# Changing a minibinder against a fern leucine-rich repeat protein

The target was a leucine-rich repeat-containing N-terminal plant-type domain-containing protein from the fern Ceratopteris richardii. The site lay mainly near the C-terminal end of the sequence shown, across an exposed strand and neighbouring loops and helices.

Target: MNPSLFFILILGPWCFGNFASATESESLLKVMEAWKANFSSWVGDNPCSGWERVTCDSLGRVIELNLSNAGIVGPVPANLVDLKYLTLLDLSNPRYNPGPLWNAVSGDLAGLEGLTNLQYLDVSFNNITLDSFPSAVFKLTNLVTMRIDNLRIGGPLPKELLNLTKLEKM

Starting binder: SAIEEGIDKLLEWLAKNPPLIRSVRLERDKNGRRVFIIGFYNDDEDYDFDELEELMKKAGYEPDYEVEDAEPNEVWFVKDLDN

The predicted pose of the binder on its target:
């Protein structure tokens, strides 16, 4: 009998709690690497202990990520969805006074697909130019607040837009 | 359903009047009502907002023309969550 397999099965629930926190720190660091940013406070393996721009719940899970005016560049990385408990994501810029910390988020926001607990999304002033509305956003049916500004979108809006407007009372 | 018919009519309206969309916002106002805000660029002055208003009413939204902080070329639609 493999003792390592037995050890893993018995400790599974306890390891899940600790493993989830360590996984979120690894995911956050990879996301920031893809977005070409880093923060000096992001040290160690617990994002709930001193990491600026990160807010956690009482179970030590990352629930808010505030990257407003954070100097991030590029499309939303696919591994952002590893933050499964995320309820707030702020990628916005100030309306005026561009500076070296302005975000340059790009692409169709497909990397947001799967953040199903998200309630607040702000991508304002990132100068997103697309030939169709970013469909991943409309799958985020728990959104209470959504701000996408400085768009240049041609073509028809998809039917999924009304997913954000009609299912509030279930 | 009436809601699905409203969605289809909204899509037909947008296909006839393909606006250059500047912004889309979903918020709560000070009274807790759901607010849907669509912003357009200024150079699209020919839109028939009466038809858009009618379609949004079928989705349960009423227009709000008295918003003091509305940006130019925004249309505000509100839905009472208690209904």
């Amino acid at each position: 009998m493999n003792p390592s397999l037995f050890f893993i099965l018995i400790l599974g629930p306890w390891c899940f709690g600790n493993f989830a926190s360590a996984t979120e720190s690894e995911s956050l660091l990879k996301v920031m690497e893809a977005w070409k940013a880093n923060f000096s406070s992001w040290v160690g393996d617990n994002p709930c202990s001193g990491w600026e721009r990160v807010t956690c719940d009482s179970l030590g899970r990352v629930i808010e990520l505030n990257l407003s005016n954070a100097g991030i560049v590029g499309p939303v990385p696919a591994n952002l969805v590893d933050l499964k408990y995320l309820t707030l994501l702020d990628l916005s810029n100030p309306r005026y006074n561009p500076g070296p910390l302005w975000n340059a988020v790009s692409g169709d926001l497909a990397g947001l697909e799967g953040l199903t607990n998200l309630q607040y999304l702000d991508v304002s002033f990132n100068n997103i130019t697309l030939d169709s509305f970013p469909s991943a956003v409309f799958k985020l049916t728990n959104l209470v607040t959504m701000r996408i500004d400085n768009l240049r979108i041609g073509g028809p809006l998809p039917k999924e837009l009304l997913n954000l407007t009609k299912l509030e009372k279930m | 359903s009436a809601i699905e018919e409203g969605i289809d009519k909204l899509l037909e309206w947008l296909a006839k009047n393909p606006p250059l969309i500047r912004s889309v916002r979903l918020e709560r106002d000070k009274n807790g009502r759901r607010v849907f805000i669509i912003g357009f660029y200024n150079d699209d002055e020919d839109y028939d907002f009466d038809e858009l208003e009618e379609l949004m009413k079928k989705a349960g939204y009423e227009p709000d023309y008295e918003v003091e902080d509305a940006e130019p070329n925004e249309v505000w639609f509100v839905k009472d969550l208690d209904n």

All structures and binding effects here were computed, not measured in a laboratory. Each variant was built on and compared with the incumbent, the best design up to then. The binder had 83 residues, so higher numbers always belong to the target.

## The binder's first strand

The first variant put glutamate in place of the binder's Leu20, which rested against the target's Arg152 and Ile153, and leucine in place of Val24, which touched Phe133 and Met146. In silico, affinity improved, and this became the incumbent. The pose shifted, Glu20 formed a salt bridge with Arg152, and Leu24 reached Phe133, Phe138 and Leu151. Either charge pairing or fuller nonpolar packing could have been responsible.

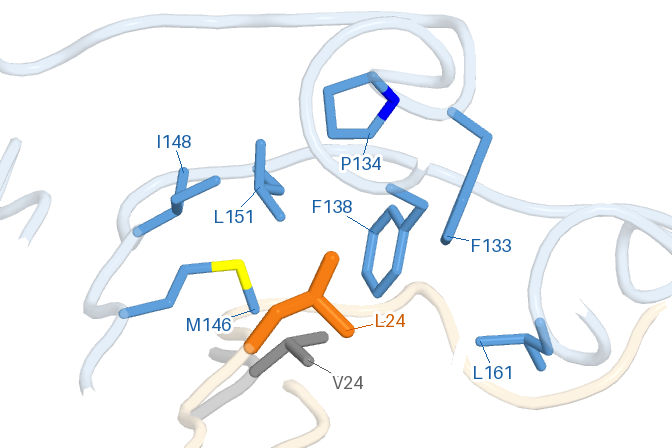
Leucine in place of Val24 near Phe133, Phe138 and Leu151, with the old side chain gray, the new one orange and target residues blue. In every panel, a dashed line is a polar contact in that particular model; only those that persist from model to model count as bonds in the text.

Next came phenylalanine in place of Ile21, whose backbone bonded to Ile153, and lysine in place of Tyr41, which contacted Leu151 and Arg152. Predicted affinity declined sharply. No reliable pose emerged, leaving the cause uncertain, though the ring may have crowded the strand, or the lysine repelled Arg152.

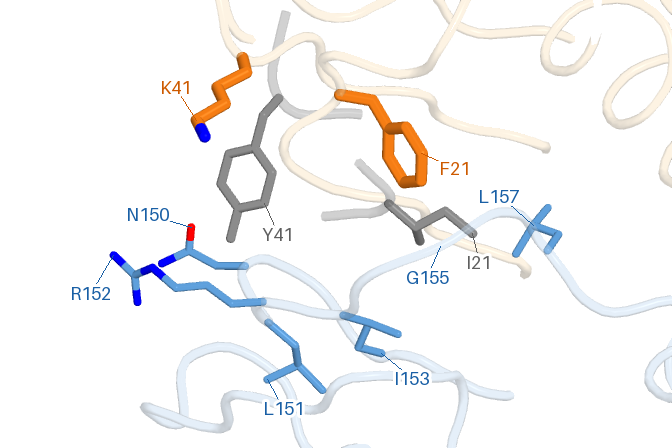
Phenylalanine in place of Ile21 and lysine in place of Tyr41, near Leu151, Arg152 and Ile153.

Leucine in place of Pro18, which grazed Gly155, was paired with histidine in place of Ser23, which lay against Asp149. The substitutions greatly reduced modelled affinity. The complex could not be placed confidently; perhaps histidine was too bulky, or proline had shaped the preceding loop.

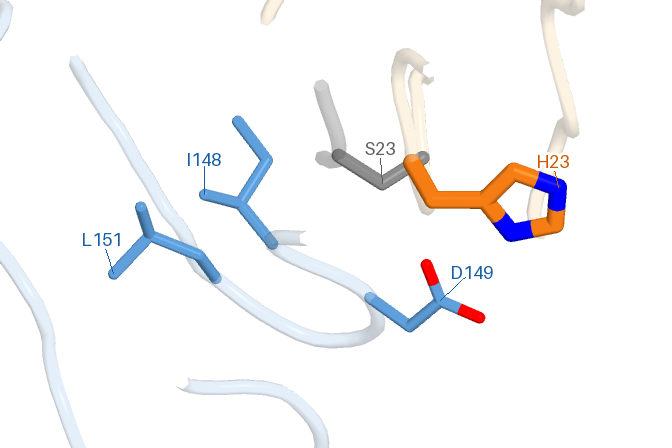
Histidine in place of Ser23, near Ile148, Asp149 and Leu151.

Another variant had tyrosine in place of Arg25, which lay along the target's Arg147, and tryptophan in place of Glu27, which made a salt bridge to it. Predicted binding was far looser than the incumbent's. Again there was no dependable pose. Large aromatics plausibly suited this charged face poorly, and tryptophan could not replace the charge pairing.

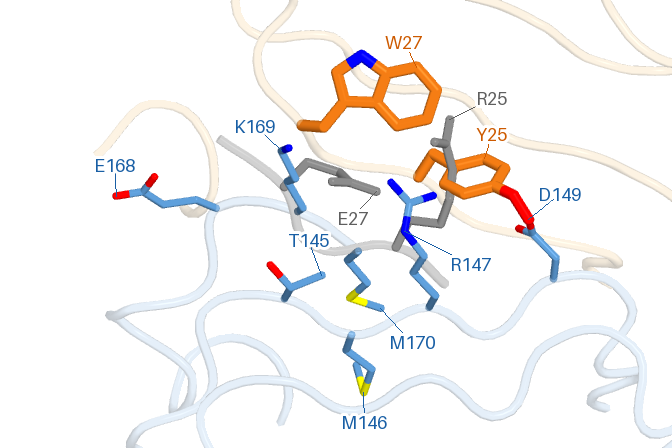
Tyrosine in place of Arg25 and tryptophan in place of Glu27, near Arg147 and Asp149.

## The rim of the interface

Tyrosine in place of Glu20, the partner of Arg152, came with isoleucine in place of Leu55, which had no lasting target contact. In silico, affinity fell below the incumbent's. The pose moved, Tyr20 settled against Gly154, and the binder's Leu26 lost its packing on Met146. Giving up an acid near Arg152 may have contributed.

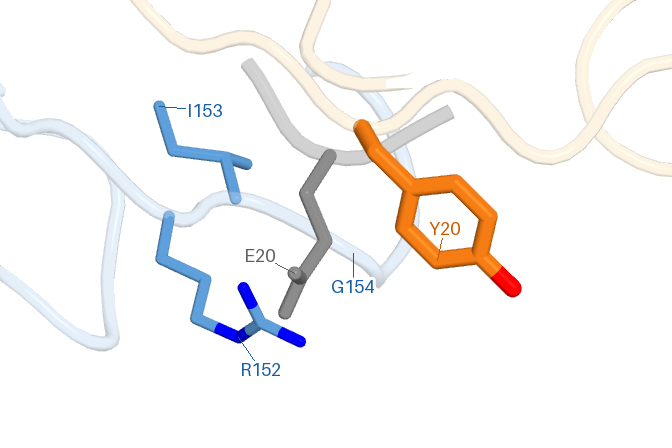
Tyrosine in place of Glu20, near Arg152, Ile153 and Gly154.

Then came glutamate in place of Lys16 and serine in place of Asn42, neither of which steadily touched the target. Computed affinity improved greatly, making this the incumbent. The new residues stayed clear of the target too, but the pose shifted: the binder's Ile7 gained packing against Lys159, Leu162 and Asn163, while Tyr41 left Leu151 and Arg152. The effect was presumably indirect, and the contacts did not reveal which change caused it.

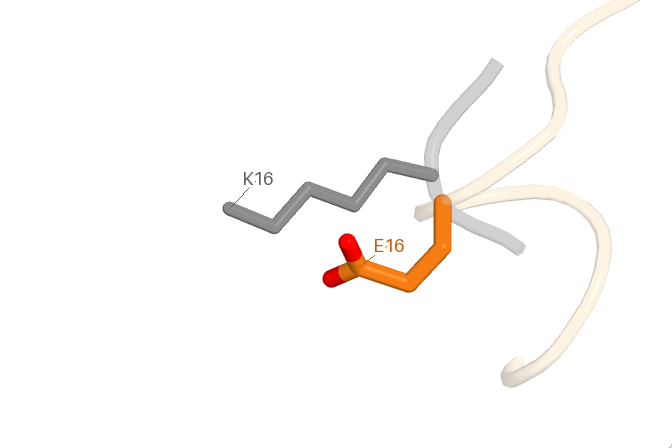
Glutamate in place of Lys16, with no target residue close enough to draw.

## The paired strands and adjoining sheet

Leucine in place of Arg22, which bonded to the backbone of Asn150 and Leu151 and sat near Arg152, accompanied isoleucine in place of Leu24, which touched Phe133 and Leu151. The substitutions reduced predicted affinity. Backbone pairing survived, but Leu22 lacked arginine's additional hydrogen bond to Leu151, and Ile24 traded Leu151 for Leu161. Isoleucine's branching near the backbone may have fitted less well.

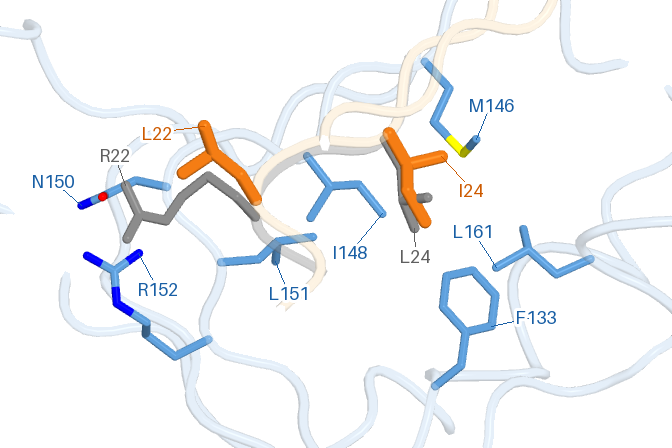
Leucine in place of Arg22 and isoleucine in place of Leu24, near Phe133, Asn150, Leu151 and Leu161.

Valine in place of that same Arg22 was tried with glutamine in place of Arg25, which lay beside Arg147 and formed a salt bridge with Asp149. Modelled binding was about equivalent, and the incumbent stayed. Val22 kept the backbone pairing, while Gln25 only brushed the target. Relief of like-charge repulsion may have offset the lost contacts.

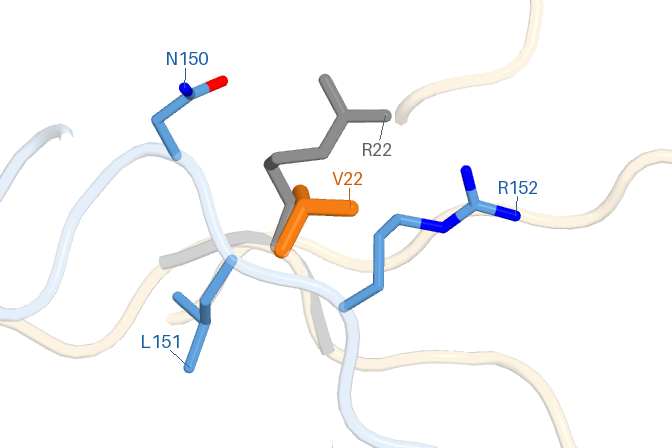
Valine in place of Arg22, near Asn150, Leu151 and Arg152.

The next variant had aspartate in place of Phe36, which nestled against Leu161, Leu164 and Leu167, and glutamine in place of Leu81, which touched Leu164. In silico, affinity dropped steeply. Asp36 retained only Leu164, and Gln81 moved to Thr165. Polar groups probably covered this leucine patch poorly, since burying them costs hydrogen bonds to water.

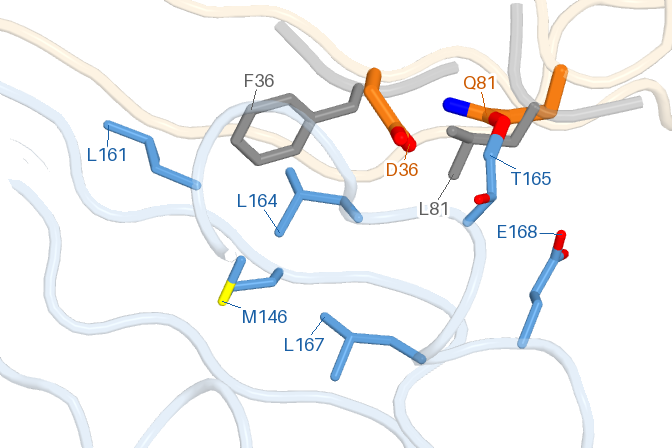
Aspartate in place of Phe36 and glutamine in place of Leu81, near Leu161, Leu164, Thr165 and Leu167.

Leucine in place of Ile21, now against Ile153 and Leu157, came with glutamate in place of Trp76, which skimmed Asp149. Predicted affinity held roughly steady, and neither change was kept. Leu21 preserved the backbone bond and touched Phe133 and Ile153, while Glu76 made no lasting contact. A conservative swap and a marginal contact apparently mattered little.

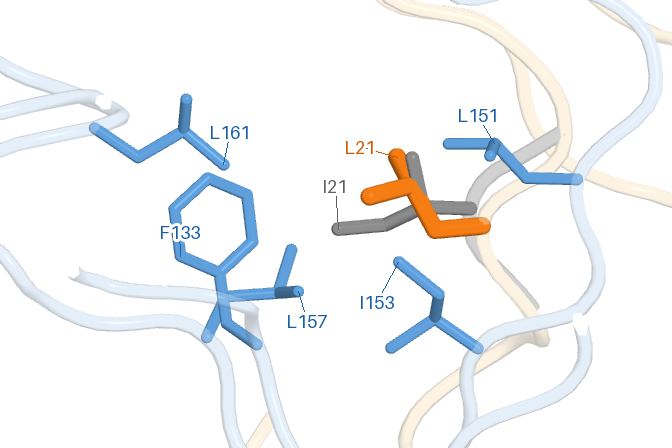
Leucine in place of Ile21, near Phe133, Ile153 and Leu157.

Phenylalanine in place of Ser23, which hydrogen-bonded to Asp149, joined aspartate in place of Arg25, Asp149's salt-bridge partner. The substitutions cut modelled affinity severely. Asp25 did pair with Arg147, but Phe23 lay over Arg147 and Asp149 without serine's hydrogen bond. Since the Gln25 variant had been tolerated, bulk at 23 or an acid near Asp149 seemed likelier causes than simply losing arginine.

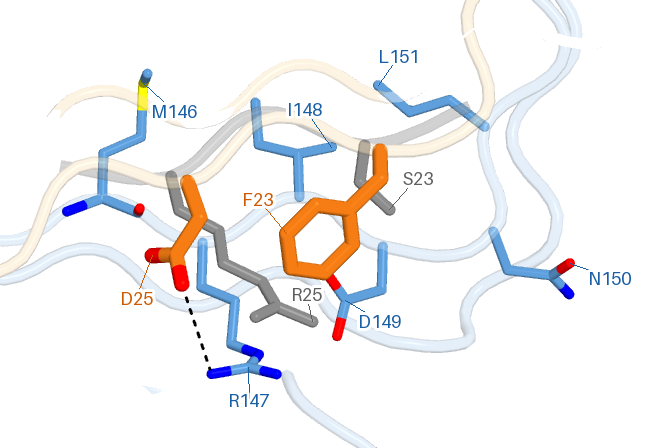
Phenylalanine in place of Ser23 and aspartate in place of Arg25, near Arg147 and Asp149.

Aspartate in place of Glu20, which by now merely leaned on Arg152, was combined with serine in place of Ile21, the neighbour of Ile153 and Leu157. Predicted binding was tighter, and this became the incumbent. Asp20 hardly touched Arg152, but Ser21 hydrogen-bonded to Asn150, the binder's Arg22 packed against Ile153, and Ser23 bonded to Asn150's backbone. Smaller side chains may have let the strand reseat, though neither change was tested alone.

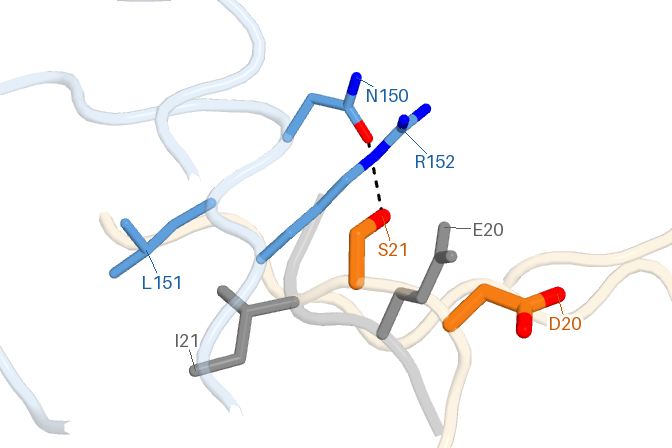
Aspartate in place of Glu20 and serine in place of Ile21, near Asn150, Leu151 and Arg152, with the old binder laid onto the new pose.

## The target's leucine-rich flank

Valine in place of Arg22, now contacting Asn150, Leu151, Ile153 and Leu157, was paired with tryptophan in place of Leu81, which touched Leu164 and Leu167. In silico, affinity declined. Val22 lacked the bonds to Asn150 and Ile153, while Trp81 left Leu164 to lie along Leu167, Glu168 and Lys169. The binder's Phe36 also lost Leu161. Valine had been tolerated earlier, so the tryptophan or arginine's new role may explain the difference.

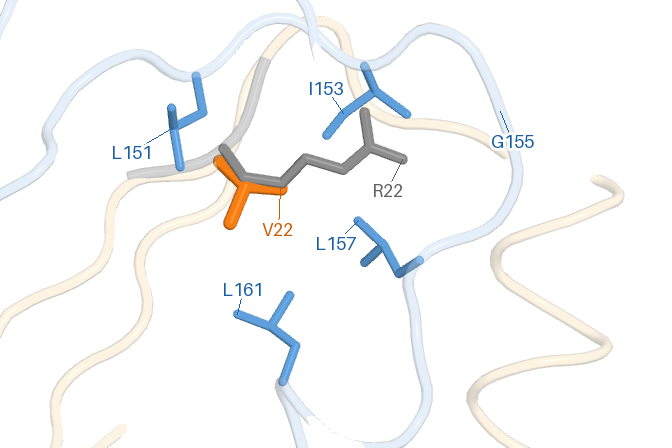
Valine in place of Arg22, near Leu151, Ile153 and Leu157.

Tyrosine in place of Leu24, which touched Phe133 and Leu161, came with alanine in place of Phe36, which covered Leu161, Leu164 and Leu167. Computed affinity fell heavily. Tyr24 kept its neighbours and added Leu151, but Ala36 scarcely reached Leu167. Uncovering the leucine patch was a likely cause, although tyrosine may also have crowded the pocket.

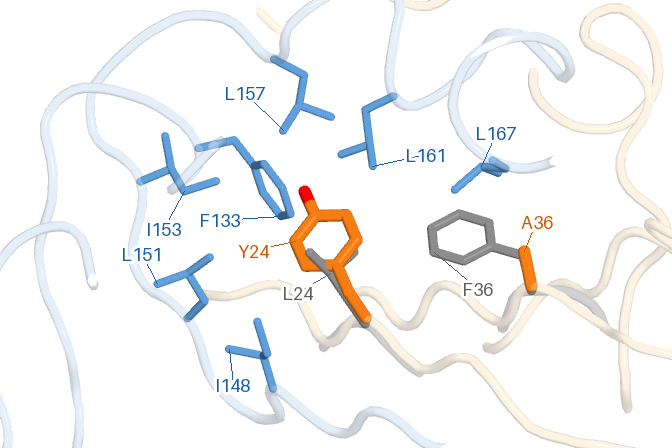
Tyrosine in place of Leu24 and alanine in place of Phe36, near Phe133, Leu151, Leu161 and Leu167.

Glutamine in place of Ile7, which sat against Lys159, Leu162 and Asn163, accompanied glutamate in place of Leu81, beside Leu164 and Leu167. The substitutions strongly reduced predicted affinity. No trustworthy pose remained to inspect, but both made a nonpolar contact residue polar, which probably undermined packing on this flank.

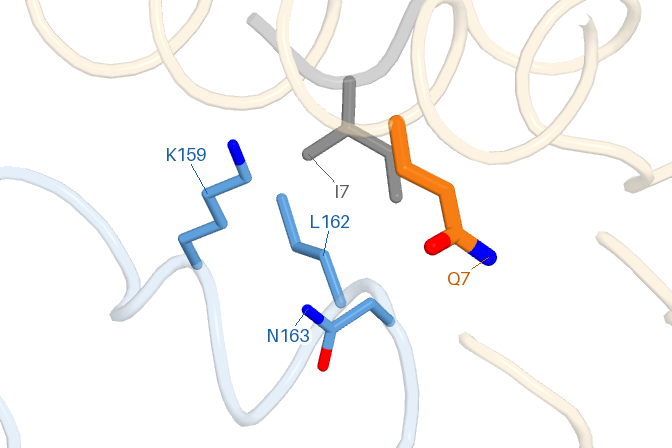
Glutamine in place of Ile7, near Lys159, Leu162 and Asn163, with the variant laid onto the earlier design's pose.

Threonine in place of Phe36, on the leucine patch, was tried with methionine in place of Glu74, which formed a salt bridge with Arg95. Modelled binding was much looser. Thr36 reached only Leu167, and Met74 had no steady partner. Both losses could have counted, though every variant that removed Phe36 fared very poorly.

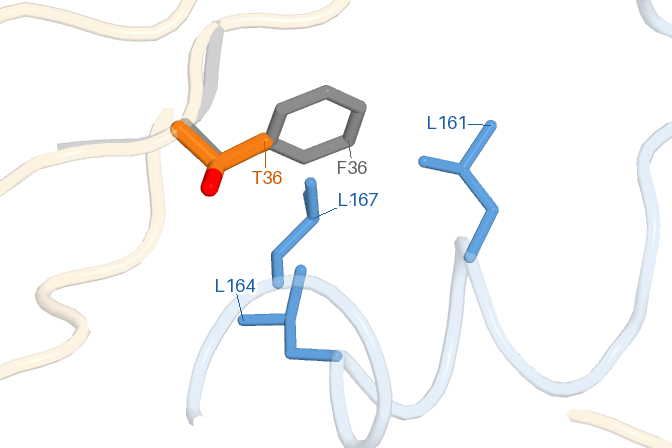
Threonine in place of Phe36, near Leu161, Leu164 and Leu167.

## What the target wants

The best design was the Asp20 and Ser21 variant, which also carried Glu16, Leu24 and Ser42. It had a confident modelled interface and was predicted to bind far better than the start.

Final binder: SAIEEGIDKLLEWLAENPPDSRSLRLERDKNGRRVFIIGFYSDDEDYDFDELEELMKKAGYEPDYEVEDAEPNEVWFVKDLDN

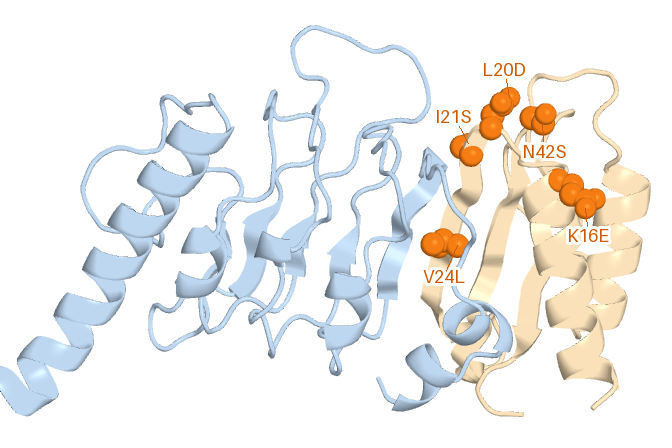
The final complex, with the target pale blue, the binder pale orange and side chains that differ from the start as orange spheres.

The predictions favored a binder strand pairing through positions 22, 24 and 26 with the target's backbone from Met146 to Leu151. Along it, they favored an acid at 20, small polar residues at 21 and 23, leucine at 24 against Phe133, and glutamate at 27 facing Arg147. Arginines at 22 and 25 were retained, though replaceable together in an earlier pose.

On the flank, they favored nonpolar cover: Phe36 and Leu81 over the target's leucines, and Ile7 against Leu162. The binder's Glu4 and Asp8 paired with Lys159, and Glu74 with Arg95. Positions 16 and 42, outside the interface, also deserved attention.

Because changes came in pairs, these preferences remain inferences. The predictions argued against aromatics at 20, 21, 23, 25 and 27, small or polar residues at 36, and polar replacements at 7 and 81.